The target, a DUF4265 domain-containing protein from an unclassified Streptomyces, poses a mixed chemical problem. Its site combines exposed strand backbone, aromatic and aliphatic patches, and scattered charges, so a partner must cover nonpolar surface while satisfying the polar groups beside it.

Target sequence: MIRVEPSALQPTIRLLAGKKTSGEPVFEEVPVEELTPPGEYRLLASPGLVLGVACGDVVRVDSTTGEFDVLLRGGNLCIQLYGPPPVGDSVAQAIESLGGWRDGRASKLTVFTLPAVRGFSEVENVLNSVAEENSGVEWFYGNVYEKDGVTPLNWWK

The starting design is an 82-residue minibinder with three helices: MTEEEKKLLKELREKRKQFLKDNSENDKEELLLYRKLWNKYRQELIEEFDGIFFPYAFLPPGSDSKNYKAFIAFRKKRRKYQ

Backbone model:
């Protein structure tokens, strides 16, 4: 059995996911490969809360704030599916058939990563179907729009 | 968010997806409404979490280039995972 503690066995970095109304920051701890120079990392998994980045991207991180800049895109889409685990489980095979994989699974979300070269249409058909079949389930791309939710990042073109 | 707001967010999100495909101009008022609902959704989501979130159960062990090699090997086996 392999036991994994985030800070002891697998390098991780804390990225700022957002701030509560109180001002309290919420971080997501994301597994990474440490690069040179110090402060630069390649993400080994797509985030479930943090926006603007996906598995394979290279980022420069301010370790104090958890803010980051993307230095290089790894070519993957981040898909954040919010709902109970059985919903994410139900589409995992379909995502895999499109060349994607599951990077995260928690009580309220499932995270998938998918090569952007596959395009948007097929994955949208899968995810829209499951969201329509399940009340209260929603999904979003994590790295297609800026944090405003509306302005395309356009890195895939 | 109310149930009506959630339904409207889903409907407007579908229109946003069409914009990605064909670069069509969107109604300015619809964009502002979507942004408002999106921000409300995001804020409610962030409020549900405390401190540090970590959803990763299947990551390879290690660090450095060893972690990257293990990750690549893990990805090559993904046809059998799940």
């Amino acid at each position: 059995m392999i036991r994994v503690e985030p800070s002891a066995l697998q390098p991780t970095i804390r990225l700022l996911a957002g701030k509560k109304t109180s001002g309290e920051p919420v971080f997501e701890e994301v597994p990474v490969e440490e690069l040179t120079p110090p402060g630069e990392y390649r993400l080994l998994a797509s985030p479930g809360l943090v926006l603007g980045v996906a598995c394979g991207d290279v980022v420069r991180v301010d370790s104090t704030t958890g803010e980051f800049d993307v230095l290089l895109r790894g070519g993957n889409l981040c898909i954040q599916l919010y709902g109970p685990p059985p919903v994410g489980d139900s589409v995992a095979q379909a995502i895999e058939s499109l060349g994607g994989w599951r990077d995260g699974r928690a009580s309220k979300l499932t995270v998938f990563t998918l090569p952007a070269v596959r395009g948007f249409s097929e994955v949208e058909n899968v995810l829209n179907s499951v969201a329509e079949e399940n009340s209260g389930v929603e999904w979003f791309y994590g790295n297609v729009y800026e944090k405003d939710g509306v302005t395309p990042l356009n890195w895939w073109k | 968010m109310t149930e009506e707001e959630k339904k409207l967010l889903k409907e407007l999100r579908e229109k946003r997806k069409q914009f990605l495909k064909d670069n069509s101009e969107n109604d300015k008022e619809e964009l502002l409404l979507y942004r408002k609902l999106w921000n409300k959704y995001r804020q409610e989501l962030i409020e549900e979490f405390d401190g540090i979130f970590f959803p990763y159960a299947f990551l390879p062990p290690g660090s450095d280039s060893k972690n990257y090699k293990a990750f690549i090997a893990f990805r090559k086996k993904r046809r059998k995972y799940q």

All structures and binding effects here are computed predictions, with no experimental measurement behind them. Substitutions are always in the binder, and each trial is compared with the current lead, initially the starting design.

## Trial 1

R16V changes a helix 1 arginine lying against target Tyr145 and Val150, Y41M a helix 2 tyrosine against target Tyr82, Glu138 and Phe140, and G62W a loop glycine without steady contacts. In a word, the prediction is neutral, and the lead stays. Met41 keeps the tyrosine's partners, Val16 loses contact, and Trp62 reaches target Gln10. Gains and losses may cancel.

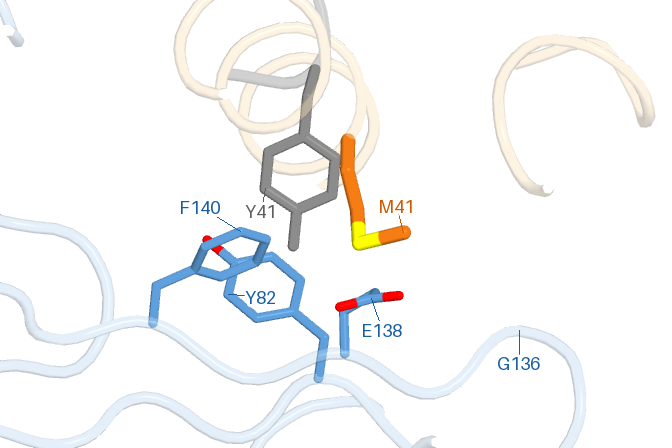
Y41M beside target Tyr82, Glu138 and Phe140, with the old side chain gray, the new one orange and target residues blue. Dashes in these pictures mark polar contacts in a single prediction; the text follows the consensus of the predictions, so the two can differ.

## Trial 2

K10V, R42L and Y56F alter side chains that hydrogen-bond to the target's backbone: Lys10 (helix 1) at Ala131 and Val137, Arg42 (helix 2) at Ala17 and Leu49, and Tyr56 (loop) at Ser46. Tyr56 also bonds to target Glu28. The binder is predicted to bind far worse. No reliable pose emerges, plausibly because none of the replacements can make those bonds.

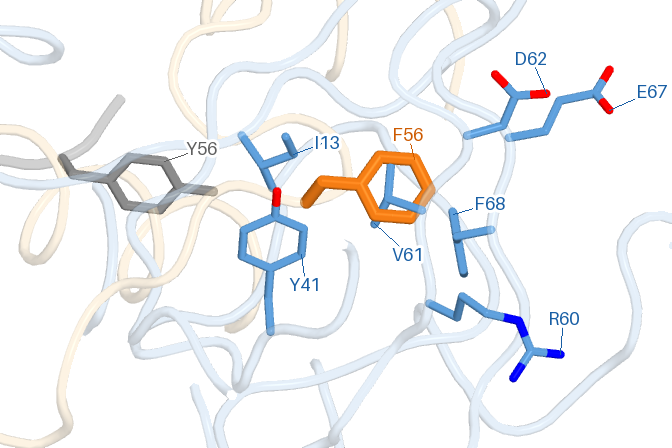
Y56F, with the variant laid onto the earlier pose, near target Ile13, Tyr41, Arg60 and Phe68.

## Trial 3

I52Q replaces a loop isoleucine resting on target Arg14. In helix 3, N67S changes a residue grazing target Gln10, and R75Q one without steady contact. The set is modelled as strongly affinity-reducing. Gln52 lies against target Glu29 instead, and binder Trp38 loses its hydrogen bond to target Lys147 as the pose shifts. These changes do not readily explain so large a drop.

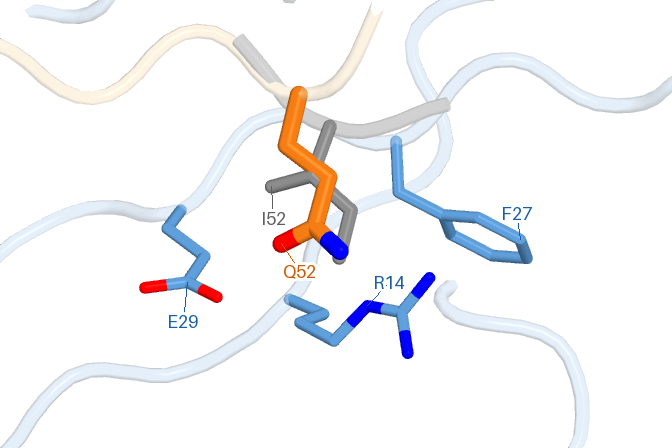
I52Q with target Arg14, Phe27 and Glu29.

## Trial 4

In helix 1, E14K replaces a glutamate hydrogen-bonded to target Asn128, and L20V a leucine against target Val144, Tyr145, Pro152 and Trp156. R78K lies away from the interface in helix 3. The prediction is that they favor complex formation, and all three enter the current lead. Lys14 forms a salt bridge with target Glu132. Val20 only brushes target Pro152, while binder Phe19 gains target Phe120 in a shifted pose. Better charge matching is a plausible but unisolated cause.

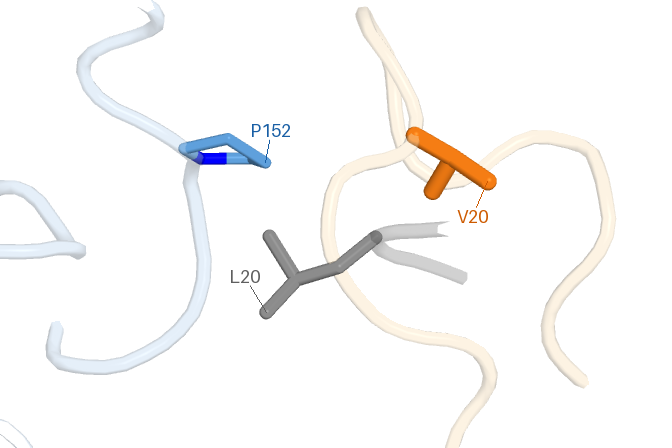
L20V near target Pro152, with the old binder laid onto the new pose.

## Trial 5

Y41I revisits the tyrosine on target Tyr82, Glu138 and Phe140. F54S removes a loop ring from target Glu29, and F71Y alters a helix 3 ring on target Leu44. Predicted binding is impaired. Ile41 retains only target Tyr82, and Ser54 and Tyr71 make glancing contacts. Since methionine kept the tyrosine's partners, reach may matter more than aromaticity at position 41.

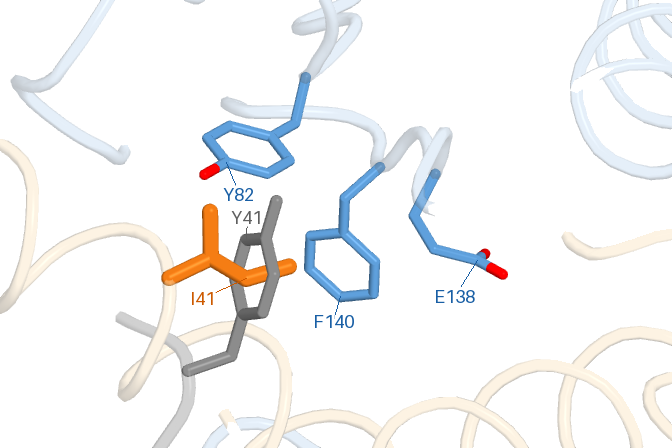
Y41I with target Tyr82, Glu138 and Phe140.

## Trial 6

K14N removes the salt bridge to target Glu132, R42V the arginine bonded to the target's backbone, and I46W a helix 2 isoleucine nestled against target Ala17 through Lys20 and Val26. The computed verdict is far worse, with no dependable pose. As in trial 2, a nonpolar residue cannot replace the bonds of binder Arg42, though crowding by tryptophan could also contribute.

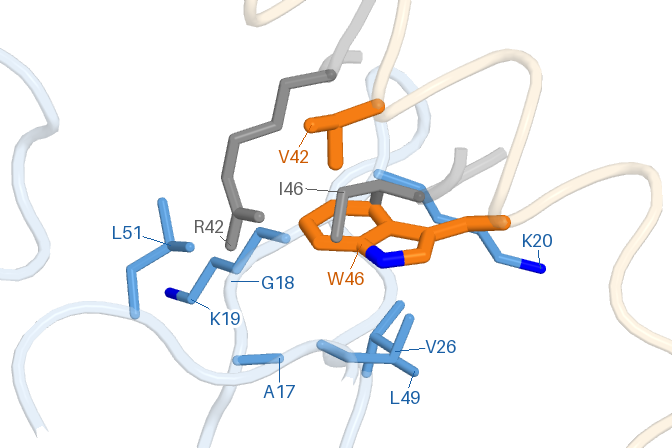
I46W and R42V with target Ala17 through Lys20, Val26, Leu49 and Leu51.

## Trial 7

In helix 2, R35L changes an arginine on target Asp148 and Val150, and L45W a leucine on target Leu49 and Tyr82. Q82M alters the noncontacting terminus. The model has this binder binding far more weakly. Leu35 moves to target Gly149, and Trp45 trades target Leu49 for Lys108. The indole may be too bulky for the leucine's niche.

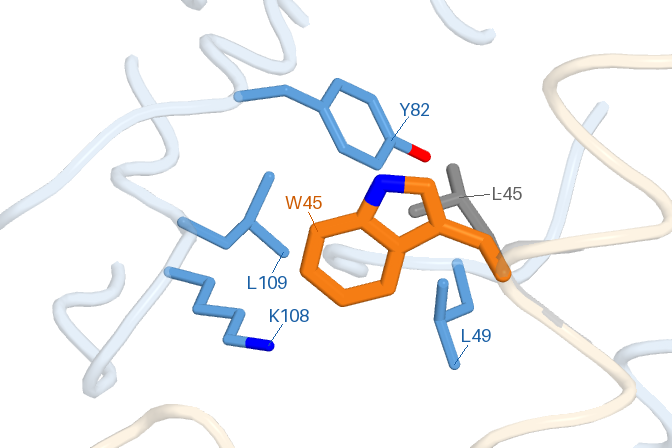
L45W with target Leu49, Tyr82, Lys108 and Leu109.

## Trial 8

K10V again removes the backbone-binding lysine. F19N replaces a helix 1 ring against target Phe120, Tyr141, Val144 and Trp156, and F74Y changes a noncontacting helix 3 residue. The combination is predicted to reduce affinity. Val10 merely grazes target Glu138, and neither Asn19 nor Tyr74 holds a contact. Helix 1 probably suffers from losing both polar and nonpolar attachments.

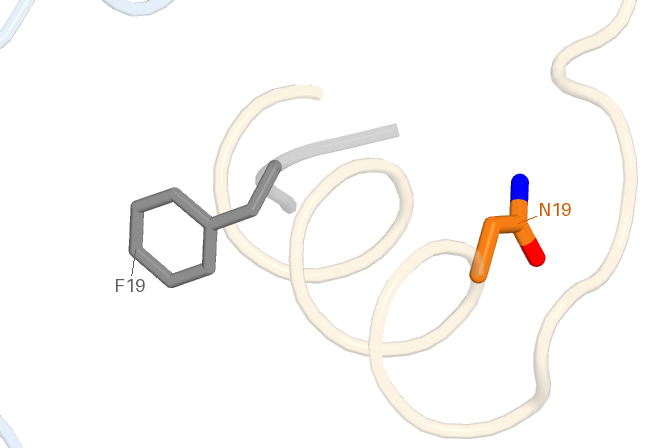
F19N, with the old binder laid onto the new pose and no target residue close enough to draw.

## Trial 9

R35F replaces the arginine beside target Asp148 and Val150, while E47D shortens a helix 2 glutamate that touches target Lys20 and hydrogen-bonds to target Thr21. The pair likely disfavors the modelled complex. Phe35 spreads over target Phe140 and Lys147 through Gly149; Asp47 keeps its bonds but leaves target Lys20. Like leucine, phenylalanine removes a positive charge near target Asp148, which extra packing may not repay.

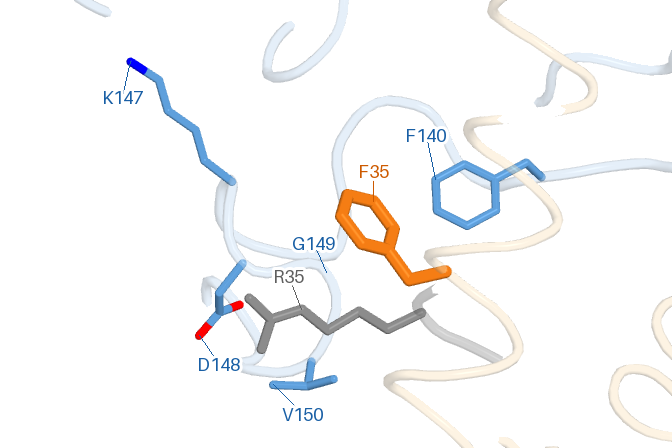
R35F with target Phe140 and Lys147 through Val150.

## Trial 10

K10E reverses the charge of the lysine bonded to target Ala131 and Val137, and F54W enlarges the ring on target Glu29. Computed binding weakens. Trp54 adds target Thr12. Glu10 finds the backbone of target Glu132 but sits near the like charge of target Glu138. Glutamate, like valine, cannot donate the lysine's hydrogen bonds, a likely cost.

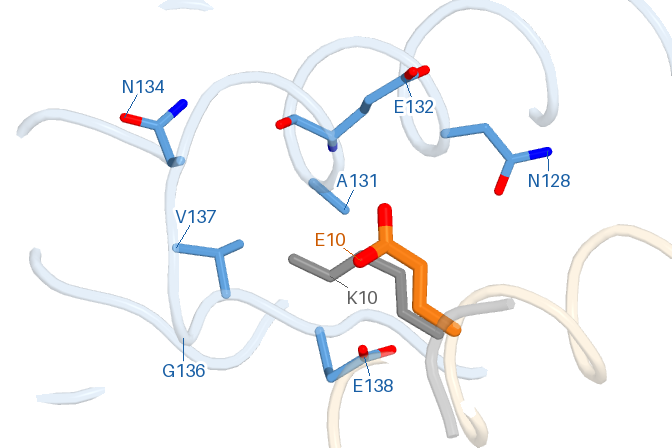
K10E with target Ala131, Glu132, Val137 and Glu138.

## Trial 11

R16Y replaces an arginine that now rests on target Tyr145 and bonds to the backbone of target Gly149 and Val150. F74W enlarges the noncontacting helix 3 ring. In a word, the predicted result is worse. Tyr16 only skims target Tyr145, and Trp74 finds no partner. The lost bonds may matter, but valine was tolerated here in trial 1, before the lead had them.

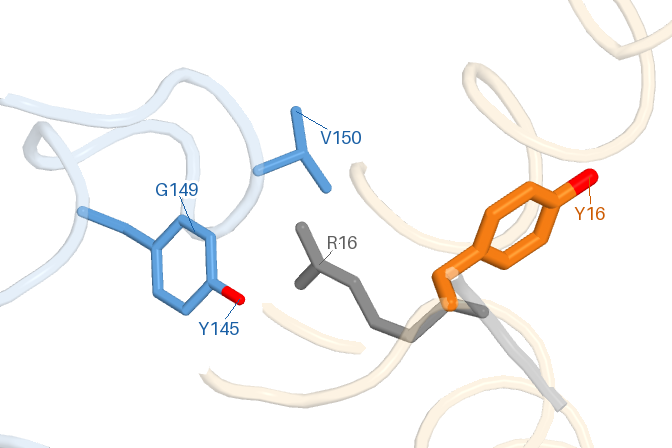
R16Y with target Tyr145, Gly149 and Val150.

## Trial 12

F19V shrinks the ring on target Phe120, Tyr141, Val144 and Trp156, and K78T changes a helix 3 lysine off the interface. The binder is expected to bind less well. Val19 makes only light contact with target Tyr145, Pro152 and Trp156. Together with the asparagine variant, this suggests the patch needs bulk as well as nonpolar character.

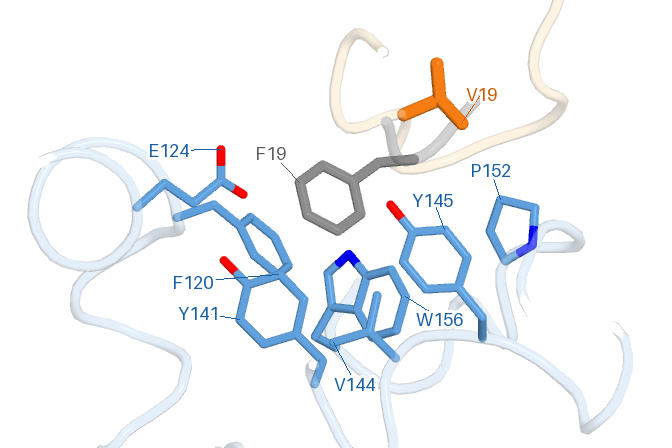
F19V with target Phe120, Tyr141, Val144, Tyr145, Pro152 and Trp156.

## Trial 13

L9V shortens a helix 1 leucine grazing target Phe140, and F74Q makes the noncontacting ring position polar. The pair is computed to be affinity-reducing. Val9 brushes target Glu138, and binder Lys10 and Arg16 lose packing as the pose moves. The cause is unclear; valine's low helix propensity or lost packing within the binder could contribute.

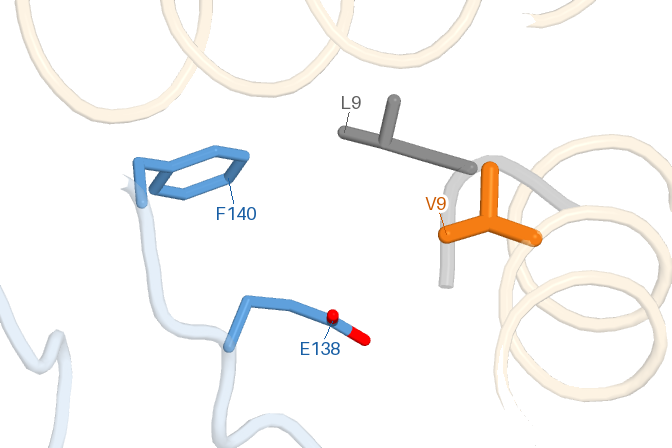
L9V with target Glu138 and Phe140.

## Trial 14

K17Q changes a helix 1 lysine without steady contact, and I52T the loop isoleucine on target Arg14. Together they are predicted to favor the complex, and both join the current lead. Gln17 hydrogen-bonds to target Asn128 and lies against target Glu124 and Trp139. Thr52 bonds to target Arg14 and packs against target Phe27 and Glu29. Unlike glutamine in trial 3, threonine keeps isoleucine's branched shape while adding a hydroxyl, which may suit this strand. Either substitution could supply the gain.

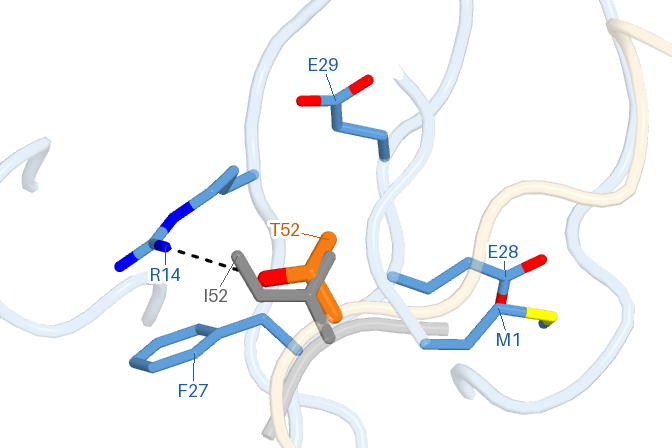
I52T with target Arg14, Phe27, Glu28 and Glu29.

## Trial 15

N26K alters a noncontacting loop residue. W38K replaces the helix 2 indole against target Leu51, Phe140 and Lys147 through Gly149, and P55F a loop proline skimming target Glu28, Glu29 and Gly104 through Ala106. Predicted binding is severely impaired. Lys38 keeps target Phe140 and bonds to the backbone of target Gly149, while Phe55 touches only target Glu28. Lost indole packing and a loosened loop are both plausible causes.

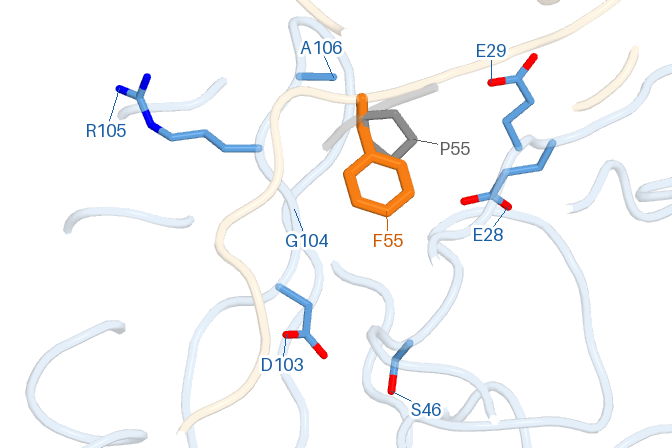
P55F with target Glu28, Glu29, Ser46 and Asp103 through Ala106.

## Trial 16

V20I enlarges a valine now on target Phe120 and Tyr145, and W38K again removes the indole. Y56A truncates the tyrosine bonded to target Glu28 and Ser46 and lying across target Glu29 through Pro31, Ala45 and Asp103. The computed verdict is much worse. Ile20 broadens its packing, but Lys38 holds only target Phe140 and Ala56 scarcely reaches target Glu29. Losing both aromatic side chains probably outweighs any gain.

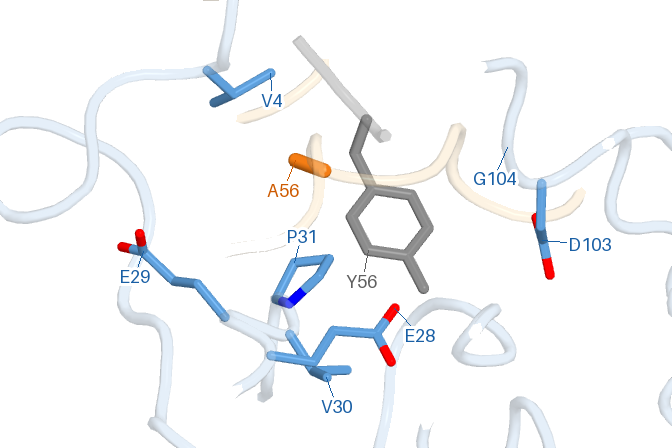
Y56A with target Glu28 through Pro31, Asp103 and Gly104.

## Trial 17

G51P replaces a loop glycine whose backbone hydrogen-bonds to that of target Phe27, and F74Y adds a hydroxyl to the noncontacting ring. The binder is predicted to bind worse. Tyr74 reaches target Trp101, but Pro51 loses contact, and the salt bridge from binder Asp50 to target Lys20 disappears. Proline lacks an amide hydrogen and restricts the backbone, which probably disrupts strand pairing.

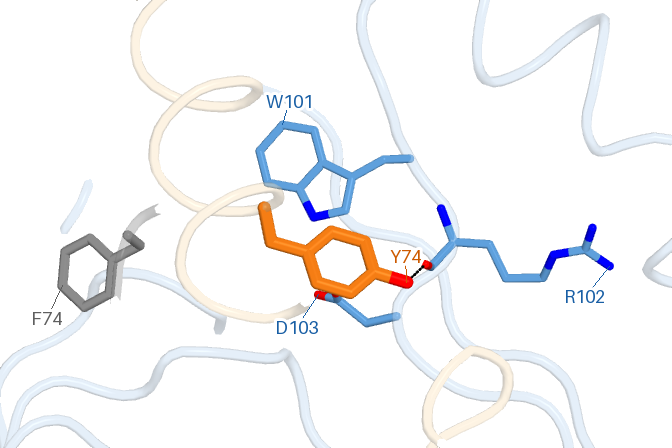
F74Y near target Trp101, Arg102 and Asp103, with the old binder laid onto the new pose.

## Trial 18

G51P again replaces the glycine paired with target Phe27, this time with K78R, which restores the original off-interface arginine. The pair is modelled as affinity-reducing. Pro51 loses the backbone bond and binder Asp50 its salt bridge. The same losses with a different accompanying substitution point toward proline as the cause.

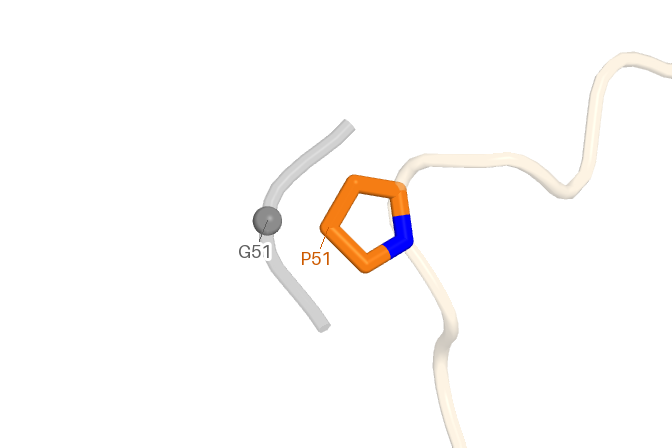
G51P, with the old binder laid onto the new pose and no target residue close enough to draw.

## What the target wants

The best design is that of trial 14, carrying E14K, K17Q, L20V, I52T and R78K. Its predicted binding is far better than the starting design's, and its interface is modelled with confidence.

Final sequence: MTEEEKKLLKELRKKRQQFVKDNSENDKEELLLYRKLWNKYRQELIEEFDGTFFPYAFLPPGSDSKNYKAFIAFRKKKRKYQ

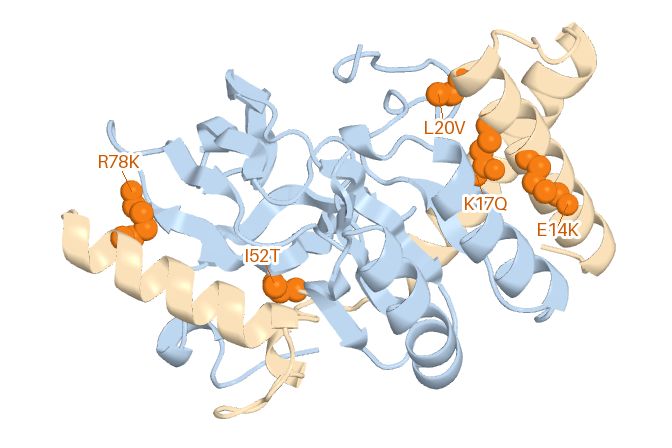
The final complex, with the target pale blue, the binder pale orange and side chains that differ from the start as orange spheres.

Because substitutions came in groups, individual assignments remain inferences. On binder helix 1, the predictions favor hydrogen-bond donors facing an acidic target surface: Lys10 for the backbone of target Ala131 and Val137, Lys14 for target Glu132, and Gln17 for target Asn128. Binder Arg16 for the backbone of target Val150 and a large nonpolar residue at position 19 also look worth keeping.

On binder helix 2, they favor Trp38 against target Leu51 and Phe140, Arg42 for the backbone of target Ala17 and Leu49, arginine at 35, a long side chain at 41, and moderately sized aliphatic residues at 45 and 46. In the following loop, they favor Gly51 and Phe53 pairing with the target's strand, a small branched polar residue at 52 for target Arg14, Pro55, and Tyr56 for both packing and hydrogen bonding.

The predictions argue against nonpolar replacements for Lys10 and Arg42, negative charge at 10, tryptophan at 45 or 46, stripping the rings from 19, 38 or 56, and proline at 51.